Designing a minibinder against a phytocyanin domain

The target is a phytocyanin domain-containing protein from the legume family, Fabaceae: MDATRILAQGVFVFLVITYVGAEREPRTILVGDSQGWQAGTNYTQWAIQNSPFHINDTLVFKYPGNSTTLAQSVYLLPNQWSYITCEFRGAKLLGNATEGDGEGFKVELNQLTPYYFASAEGNFYDCIAGLSKFIAVPSTSSGSS

The starting binder is a helical miniprotein of 63 residues: DFFFLEEMLEAFIDFVEKHPNDSSEELEKYLREKFPDQKVISDEEFERILERYVAAFEAFKKR

Predicted complex (target, then binder):
Amino acid sequence: MDATRILAQGVFVFLVITYVGAEREPRTILVGDSQGWQAGTNYTQWAIQNSPFHINDTLVFKYPGNSTTLAQSVYLLPNQWSYITCEFRGAKLLGNATEGDGEGFKVELNQLTPYYFASAEGNFYDCIAGLSKFIAVPSTSSGSS
Amino acid sequence: DFFFLEEMLEAFIDFVEKHPNDSSEELEKYLREKFPDQKVISDEEFERILERYVAAFEAFKKR
């Protein structure tokens, strides 16, 4: 991982925020597609490919619930600073390490604010260097009105 | 402030990639030498970031 990739995440966040798609029905979106929620996947690229996100879209996080080496969690970080530094003080635990099995752990995007998702596993290594994090910025579906 | 934080993260990742078997004491020394008299963030926040990176490096080595 290098500084260019880290800086590119910041640039892509701004591009996603300004992107406005056509009115669409709410989607159920598998985070990381077939790769699921794990360390080492390029979630920034995944998020760009699945943008724009909209209010009432549902994100599905699939991860093994019974492996310490593949364990993940789903946290909502409070701001961009915490997202960059992988600071989990002030974060909200949405899905613990056991909730990703089966149909996966679901999060509905019901706020018009950036969502900073991250995994705290590996004593934060998965967030810091494993890059198990991404930003979703939902827009209103009502832009059609 | 974001550029400083991104520089610290880059330095951490570079160290882990090039020195995966070194001790966490060597990681902490490396980061303190690379950022010796920074004034961009508080000393408390700098120490907290170092603690997280050391803990993350220890977890990485256990895998």

The target's site has two mostly helical patches. One offers Gln80, Trp81, Ile84 and Thr85, with Cys86, Glu87 and Arg89 in the adjoining loop. The other offers Tyr125, Asp126, Ile128 and Ala129, beside a loop carrying Gly122, Asn123 and Phe124. The binder meets them chiefly with its first and third helices.

All structures and binding effects here are computed rather than measured. Each variant is made from the best design so far, called the baseline, and compared with it. Edits are always in the binder, and residues numbered above 63 always belong to the target.

What happens when L5V shortens a leucine lying against the target's Trp81 and Thr85, while E28K reverses a charge on the second helix, clear of the target? Computed binding goes up sharply, and both edits enter the baseline. Val5 keeps the leucine's partners and adds Ile84, and the binder's Ala59 now meets Asn123. Valine may let the helix settle more snugly, though the charge change could also contribute.

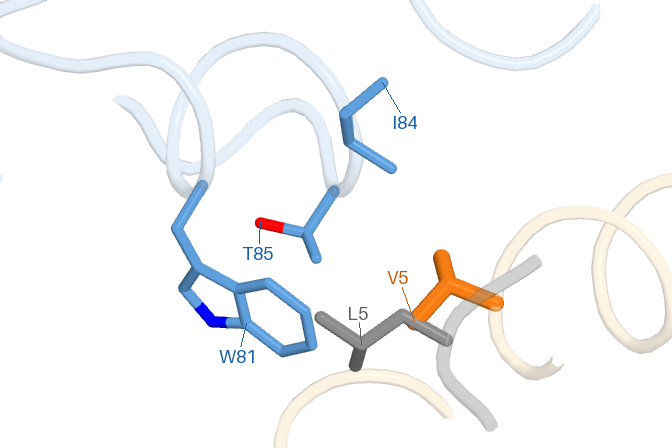
L5V, with the old side chain in gray, the new one in orange and the target's Trp81, Ile84 and Thr85 in blue. Only one of the repeated predictions is pictured each time, with dashes for its possible hydrogen bonds; a bond that most other predictions lack is treated as absent in the text.

The binder's Leu9 rests on the target's Ile128, and its Ile49 on Thr85. How does it take L9F with I49V, enlarging one and trimming the other? Predicted affinity decreases steeply, and the variant cannot be placed reliably on the target. The ring may crowd Ile128, or the valine may leave a gap.

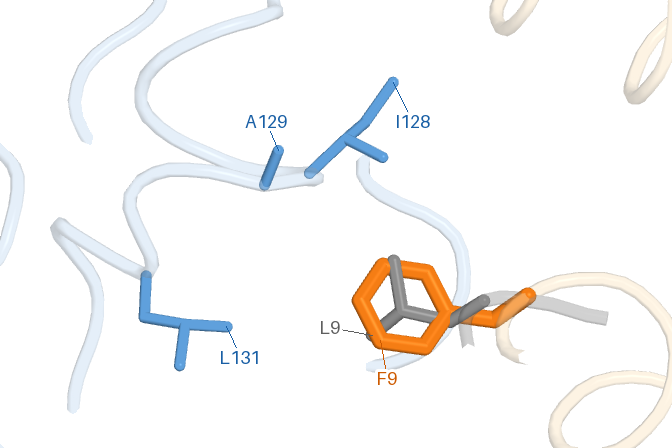
L9F beside the target's Ile128, Ala129 and Leu131.

The binder's Arg48 sits near the target's like-charged Arg89, while Arg63, at the binder's end, forms a salt bridge with Asp126. What do R48M and R63D do together? They are predicted to destabilize the complex greatly, and no dependable arrangement emerges. Aspartate would face another acid, which could outweigh any relief from removing the repulsion at position 48.

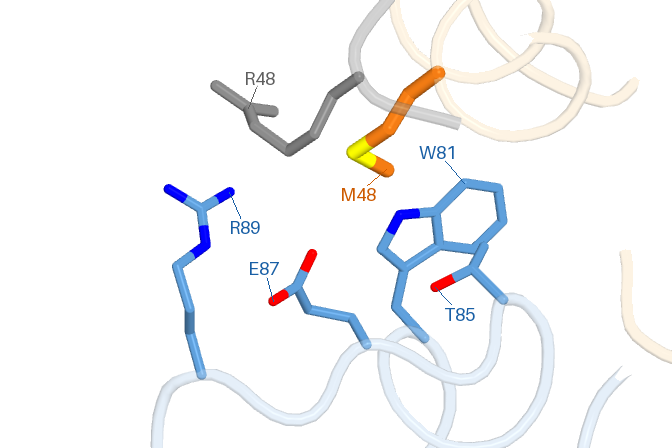
R48M with the target's Trp81, Thr85, Glu87 and Arg89.

How do tyrosines suit the second patch, with I13Y replacing an isoleucine that touches Ala129 and F60Y a phenylalanine that touches Tyr125? The calculation strongly disfavors them and leaves the binder's position uncertain. Added bulk or a poorly accommodated hydroxyl could be responsible, at either position.

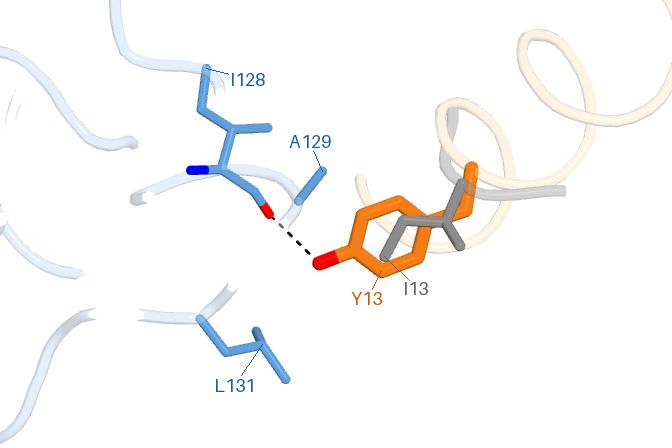
I13Y near the target's Ile128, Ala129 and Leu131.

The binder's Ile41 reaches Trp81 from a loop, and its Tyr53 meets Ile128 from the third helix. What follows from I41V with Y53H? Computed binding goes far down, with no trustworthy model of the new contacts. Both replacements are smaller, and histidine is more polar, so they plausibly cover these hydrophobic target residues less well.

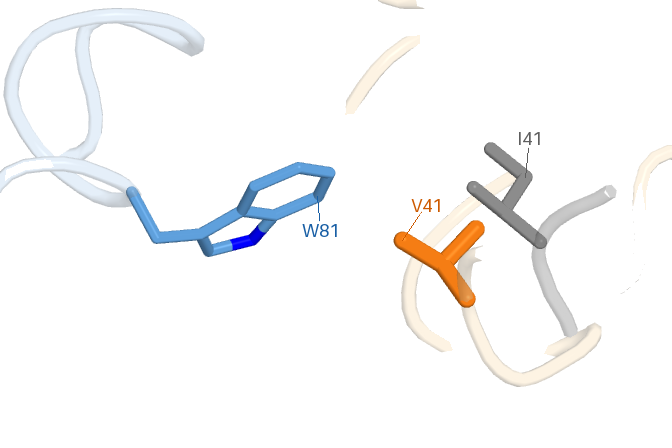
A close view of I41V and the target's Trp81.

Now take I13W, at the contact with Ala129, together with R52Q. In the baseline, Arg52 pairs with Glu87, hydrogen-bonds to the backbone of Thr85 and Cys86, and lies against Phe124 and Ile128. Which way does this go? Predicted affinity decreases greatly, and the binding geometry is unresolved. Glutamine lacks arginine's charge and reach, but the bulky tryptophan could equally be the cause.

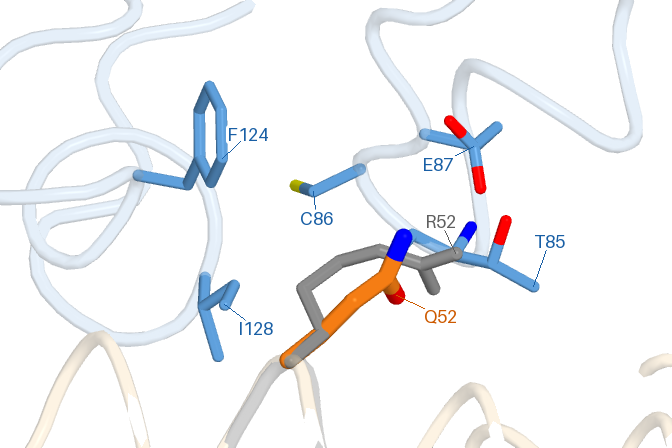
R52Q, with the variant laid onto the earlier design's pose, beside the target's Thr85, Cys86, Glu87, Phe124 and Ile128.

What about F2I with V16Q, when the binder's Phe2 leans on Gln80 and Trp81 and its Val16 only grazes Tyr125? The pair is heavily disfavored by the calculation. Ile2 touches Ile84 instead, Gln16 lies against Tyr125 and hydrogen-bonds to it, and the binder's Arg52 loses Cys86. The new hydrogen bond apparently cannot repay what is lost on the first patch.

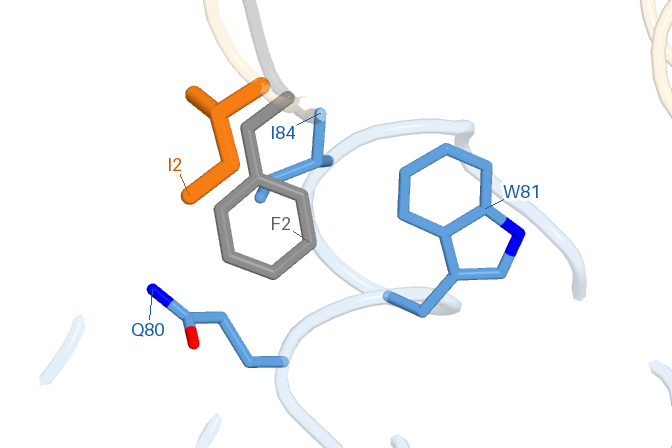
F2I with the target's Gln80, Trp81 and Ile84.

Suppose I13M puts a flexible chain where isoleucine meets Ala129, and E45V replaces a third-helix glutamate lying along Trp81. How does the complex respond? It is predicted to be much less stable, with no clear placement for the binder. Valine has less reach than glutamate and suits helices less well, which may matter, although its effect cannot be separated from methionine's.

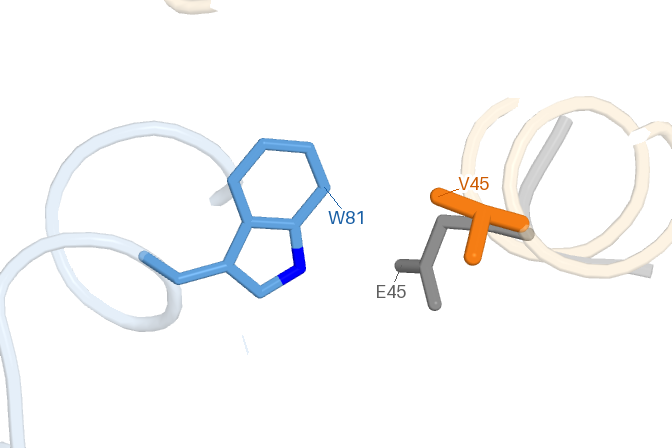
E45V beside the target's Trp81.

The binder's Asp1 just brushes Trp81, and its Leu9 sits against Ile128. What comes of D1Q with L9I, removing a charge and moving a branch? Predicted affinity increases greatly, and both edits join L5V and E28K in the baseline. Gln1 rests on Trp81 and Ile9 keeps Ile128. Along the same helix, Phe12 gains Ala129 and Val16 settles onto Tyr125, while on the third helix Ile49 leaves Thr85. The first helix seems better seated, through either edit or both.

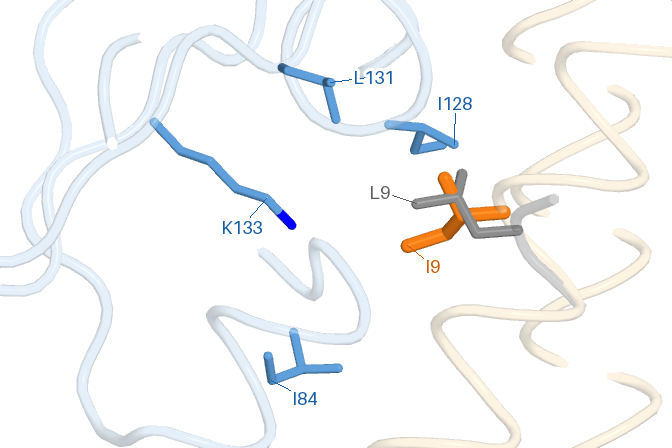
L9I with the target's Ile84, Ile128, Leu131 and Lys133.

Does F2I behave differently on this baseline, paired with A56L? Here Phe2 touches Gln80, Trp81 and Ile84, and the binder's Ala56 touches Tyr125. Computed binding goes down sharply, and the modelled placement is unreliable. Losing the aromatic ring may hurt again, and leucine may be too large for alanine's space.

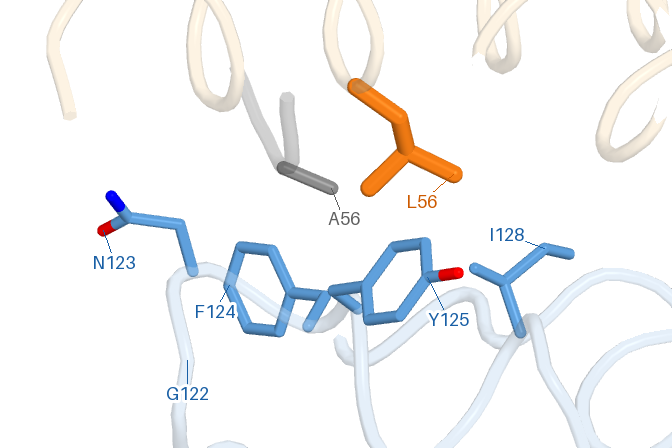
A56L near the target's Gly122, Asn123, Phe124, Tyr125 and Ile128.

What if V5Y puts a ring where valine meets Trp81, Ile84 and Thr85, while R52I removes the arginine linked to Glu87 and the nearby target backbone? Predicted affinity is about unchanged, so the baseline stays. Tyr5 keeps Trp81 and Thr85, and Ile52 only skims Asn123, Phe124 and Ile128. Elsewhere in the binder, Arg48 takes over the salt bridge to Glu87, Glu6 reaches Ile84, and the Ala55 backbone hydrogen-bonds to Asn123, while Phe2 loses Gln80 and both Ile41 and Glu45 lose Trp81. The rearranged contacts appear to balance out.

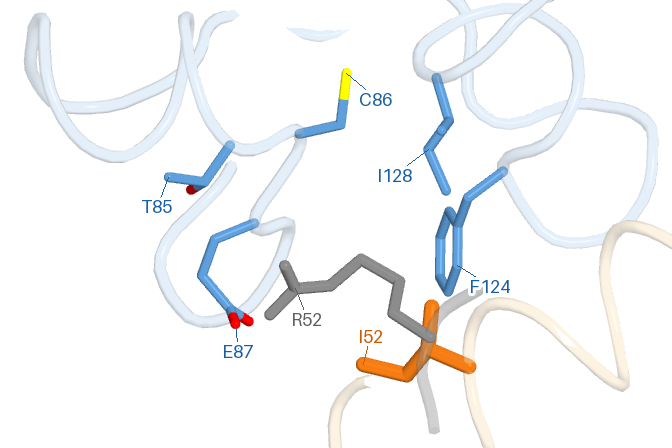
R52I with the target's Thr85, Cys86, Glu87, Phe124 and Ile128.

How much do two modest substitutions matter, R48K near the target's Arg89 and A56V at the contact with Tyr125? They are predicted to destabilize the complex severely, leaving no convincing bound structure. Lysine preserves the charge, so suspicion leans toward the branched valine in a close helical contact, though neither edit is tested alone.

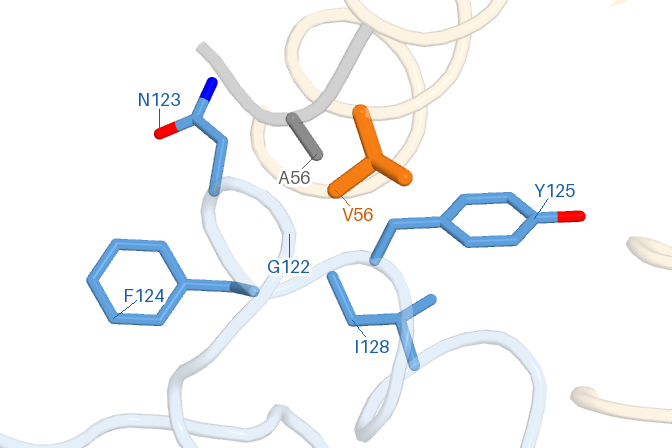
A56V beside the target's Gly122, Asn123, Phe124, Tyr125 and Ile128.

Consider V5N, making the contact with Trp81, Ile84 and Thr85 polar, and A56Y, offering Tyr125 an aromatic neighbor in place of alanine. What is the result? The calculation disfavors the variant by a wide margin and cannot settle where it sits. Asparagine may suit that largely nonpolar patch poorly, and tyrosine may overfill position 56.

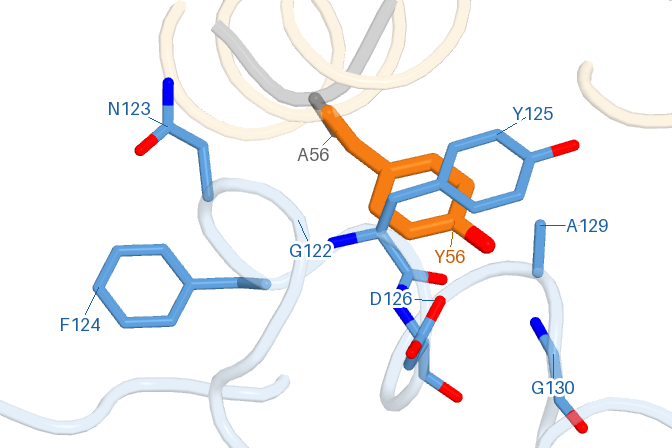
A56Y, with the variant laid onto the earlier design's pose, near target residues including Phe124, Tyr125, Asp126 and Ala129.

Can aromatic bulk be shifted along the first helix? F2A removes the ring touching Gln80, Trp81 and Ile84, and F12W enlarges the one touching Tyr125, Ile128 and Ala129. Computed binding goes down a long way, and the new contacts cannot be read with confidence. A hollow at one patch and crowding at the other are both plausible.

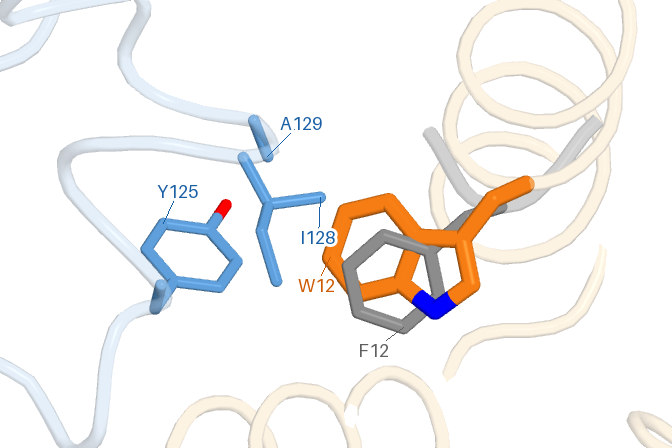
F12W with the target's Tyr125, Ile128 and Ala129.

Where do Y53L and R63E lead, replacing the tyrosine on Ile128 and the arginine paired with Asp126? Predicted affinity decreases markedly. Leu53 still meets Ile128, but Glu63 has no salt bridge and merely brushes Asn123. The binder shifts: Ile49 gains Trp81, and Ala55 and Ala56 gain Phe124, while Val5 loses Thr85, Phe12 loses Ala129 and Glu45 loses Trp81. The charge reversal is a likely contributor, though the missing ring may also count.

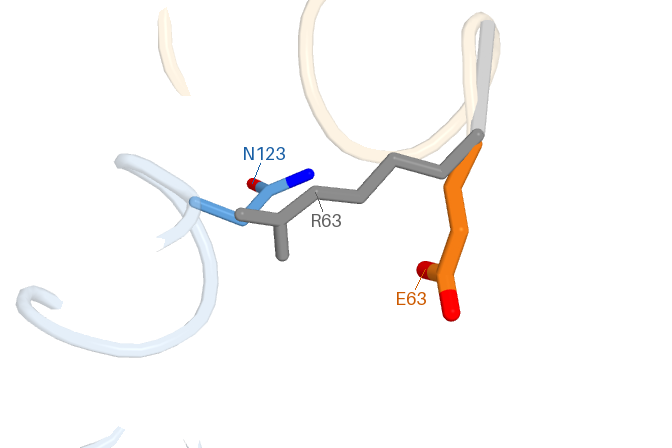
R63E near the target's Asn123, with the old binder laid onto the new pose.

What changes when Q1A shortens the glutamine on Trp81 and A59S adds a hydroxyl to the alanine beside Gly122 and Asn123? Computed binding holds roughly level, and neither edit is kept. Ala1 still touches Trp81, while Ser59 hydrogen-bonds to the Gly122 backbone and gives up Asn123. This suggests that glutamine's amide is dispensable at position 1, unless the two edits offset each other.

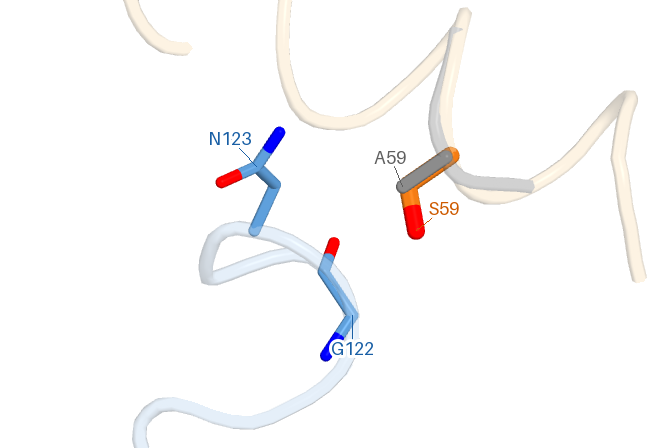
A59S beside the target's Gly122 and Asn123.

How does a neutral residue fare in place of the arginine paired with Asp126, when R63N comes with F60M at the contact with Tyr125? This variant is strongly disfavored by the calculation. Met60 stays against Tyr125, but Asn63 finds no lasting partner, and the binder's Ala59 loses Gly122. Every replacement of Arg63 so far removes its positive charge, which points to the salt bridge, although each comes with a second edit.

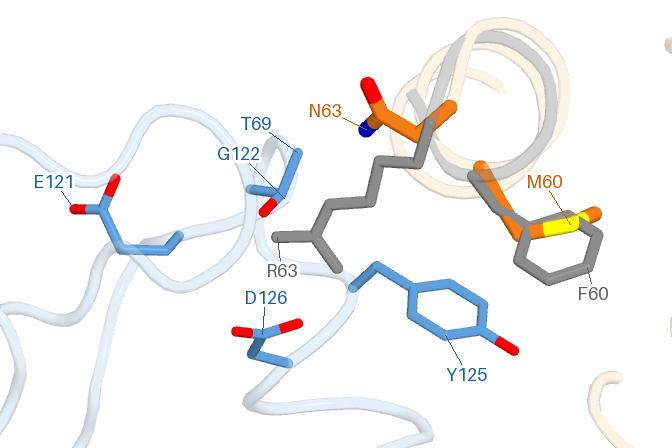
R63N and F60M with the target's Thr69, Glu121, Gly122, Tyr125 and Asp126.

The binder's Gln1 and Glu45 both lie against Trp81, and the glutamate also hydrogen-bonds to it. What does that tryptophan make of more hydrophobic neighbors, Q1Y and E45M? The edits are predicted to destabilize the complex substantially. Both new side chains touch Trp81, but the hydrogen bond is gone, and the binder's Arg52 loses Ile128. The indole may need its polar partner, or Tyr1 may disturb the fit.

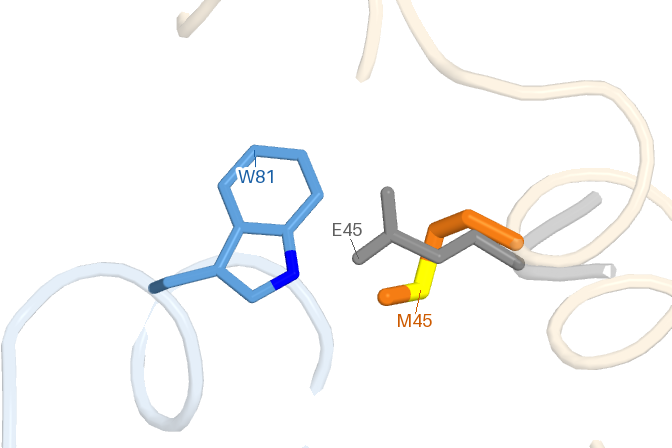
A close view of E45M and the target's Trp81.

The best design overall carries D1Q, L5V, L9I and E28K, and its predicted affinity is far above that of the start: QFFFVEEMIEAFIDFVEKHPNDSSEELKKYLREKFPDQKVISDEEFERILERYVAAFEAFKKR

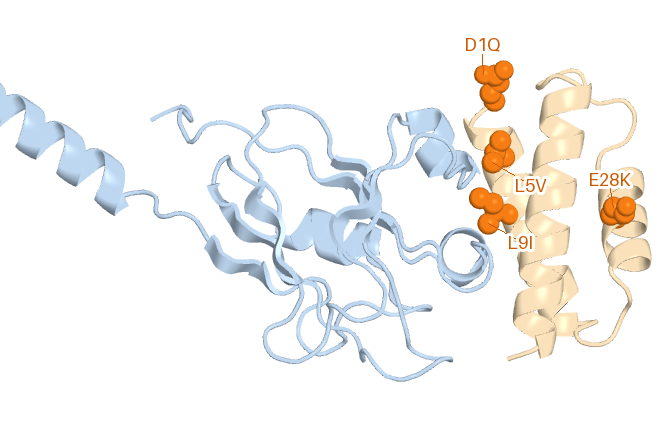
The whole final complex, with the target pale blue, the binder pale orange and the side chains that differ from the start as orange spheres.

What, then, does this target want from a binder? Around its Trp81, Ile84 and Thr85, the predictions favor an aromatic Phe2, a valine at position 5 and a neutral glutamine or alanine at position 1, supported by Ile41 and a hydrogen-bonding Glu45. Across its Tyr125, Ile128 and Ala129, they favor a closely fitted, largely nonpolar face made of Ile9, Phe12, Ile13, Val16, Tyr53 and Phe60, with small residues at positions 56 and 59. They also favor positive partners for the target's acids: Arg63 for Asp126, and Arg52 for Glu87, a role that Arg48 assumes in one variant.

The predictions disfavor variants that add bulk at binder positions 9, 12, 13 or 56, remove the ring at position 2, or replace Glu45 or Arg63. Because the edits come in pairs, these preferences are inferences, best supported where different variants agree, as at positions 2, 13, 45, 56 and 63.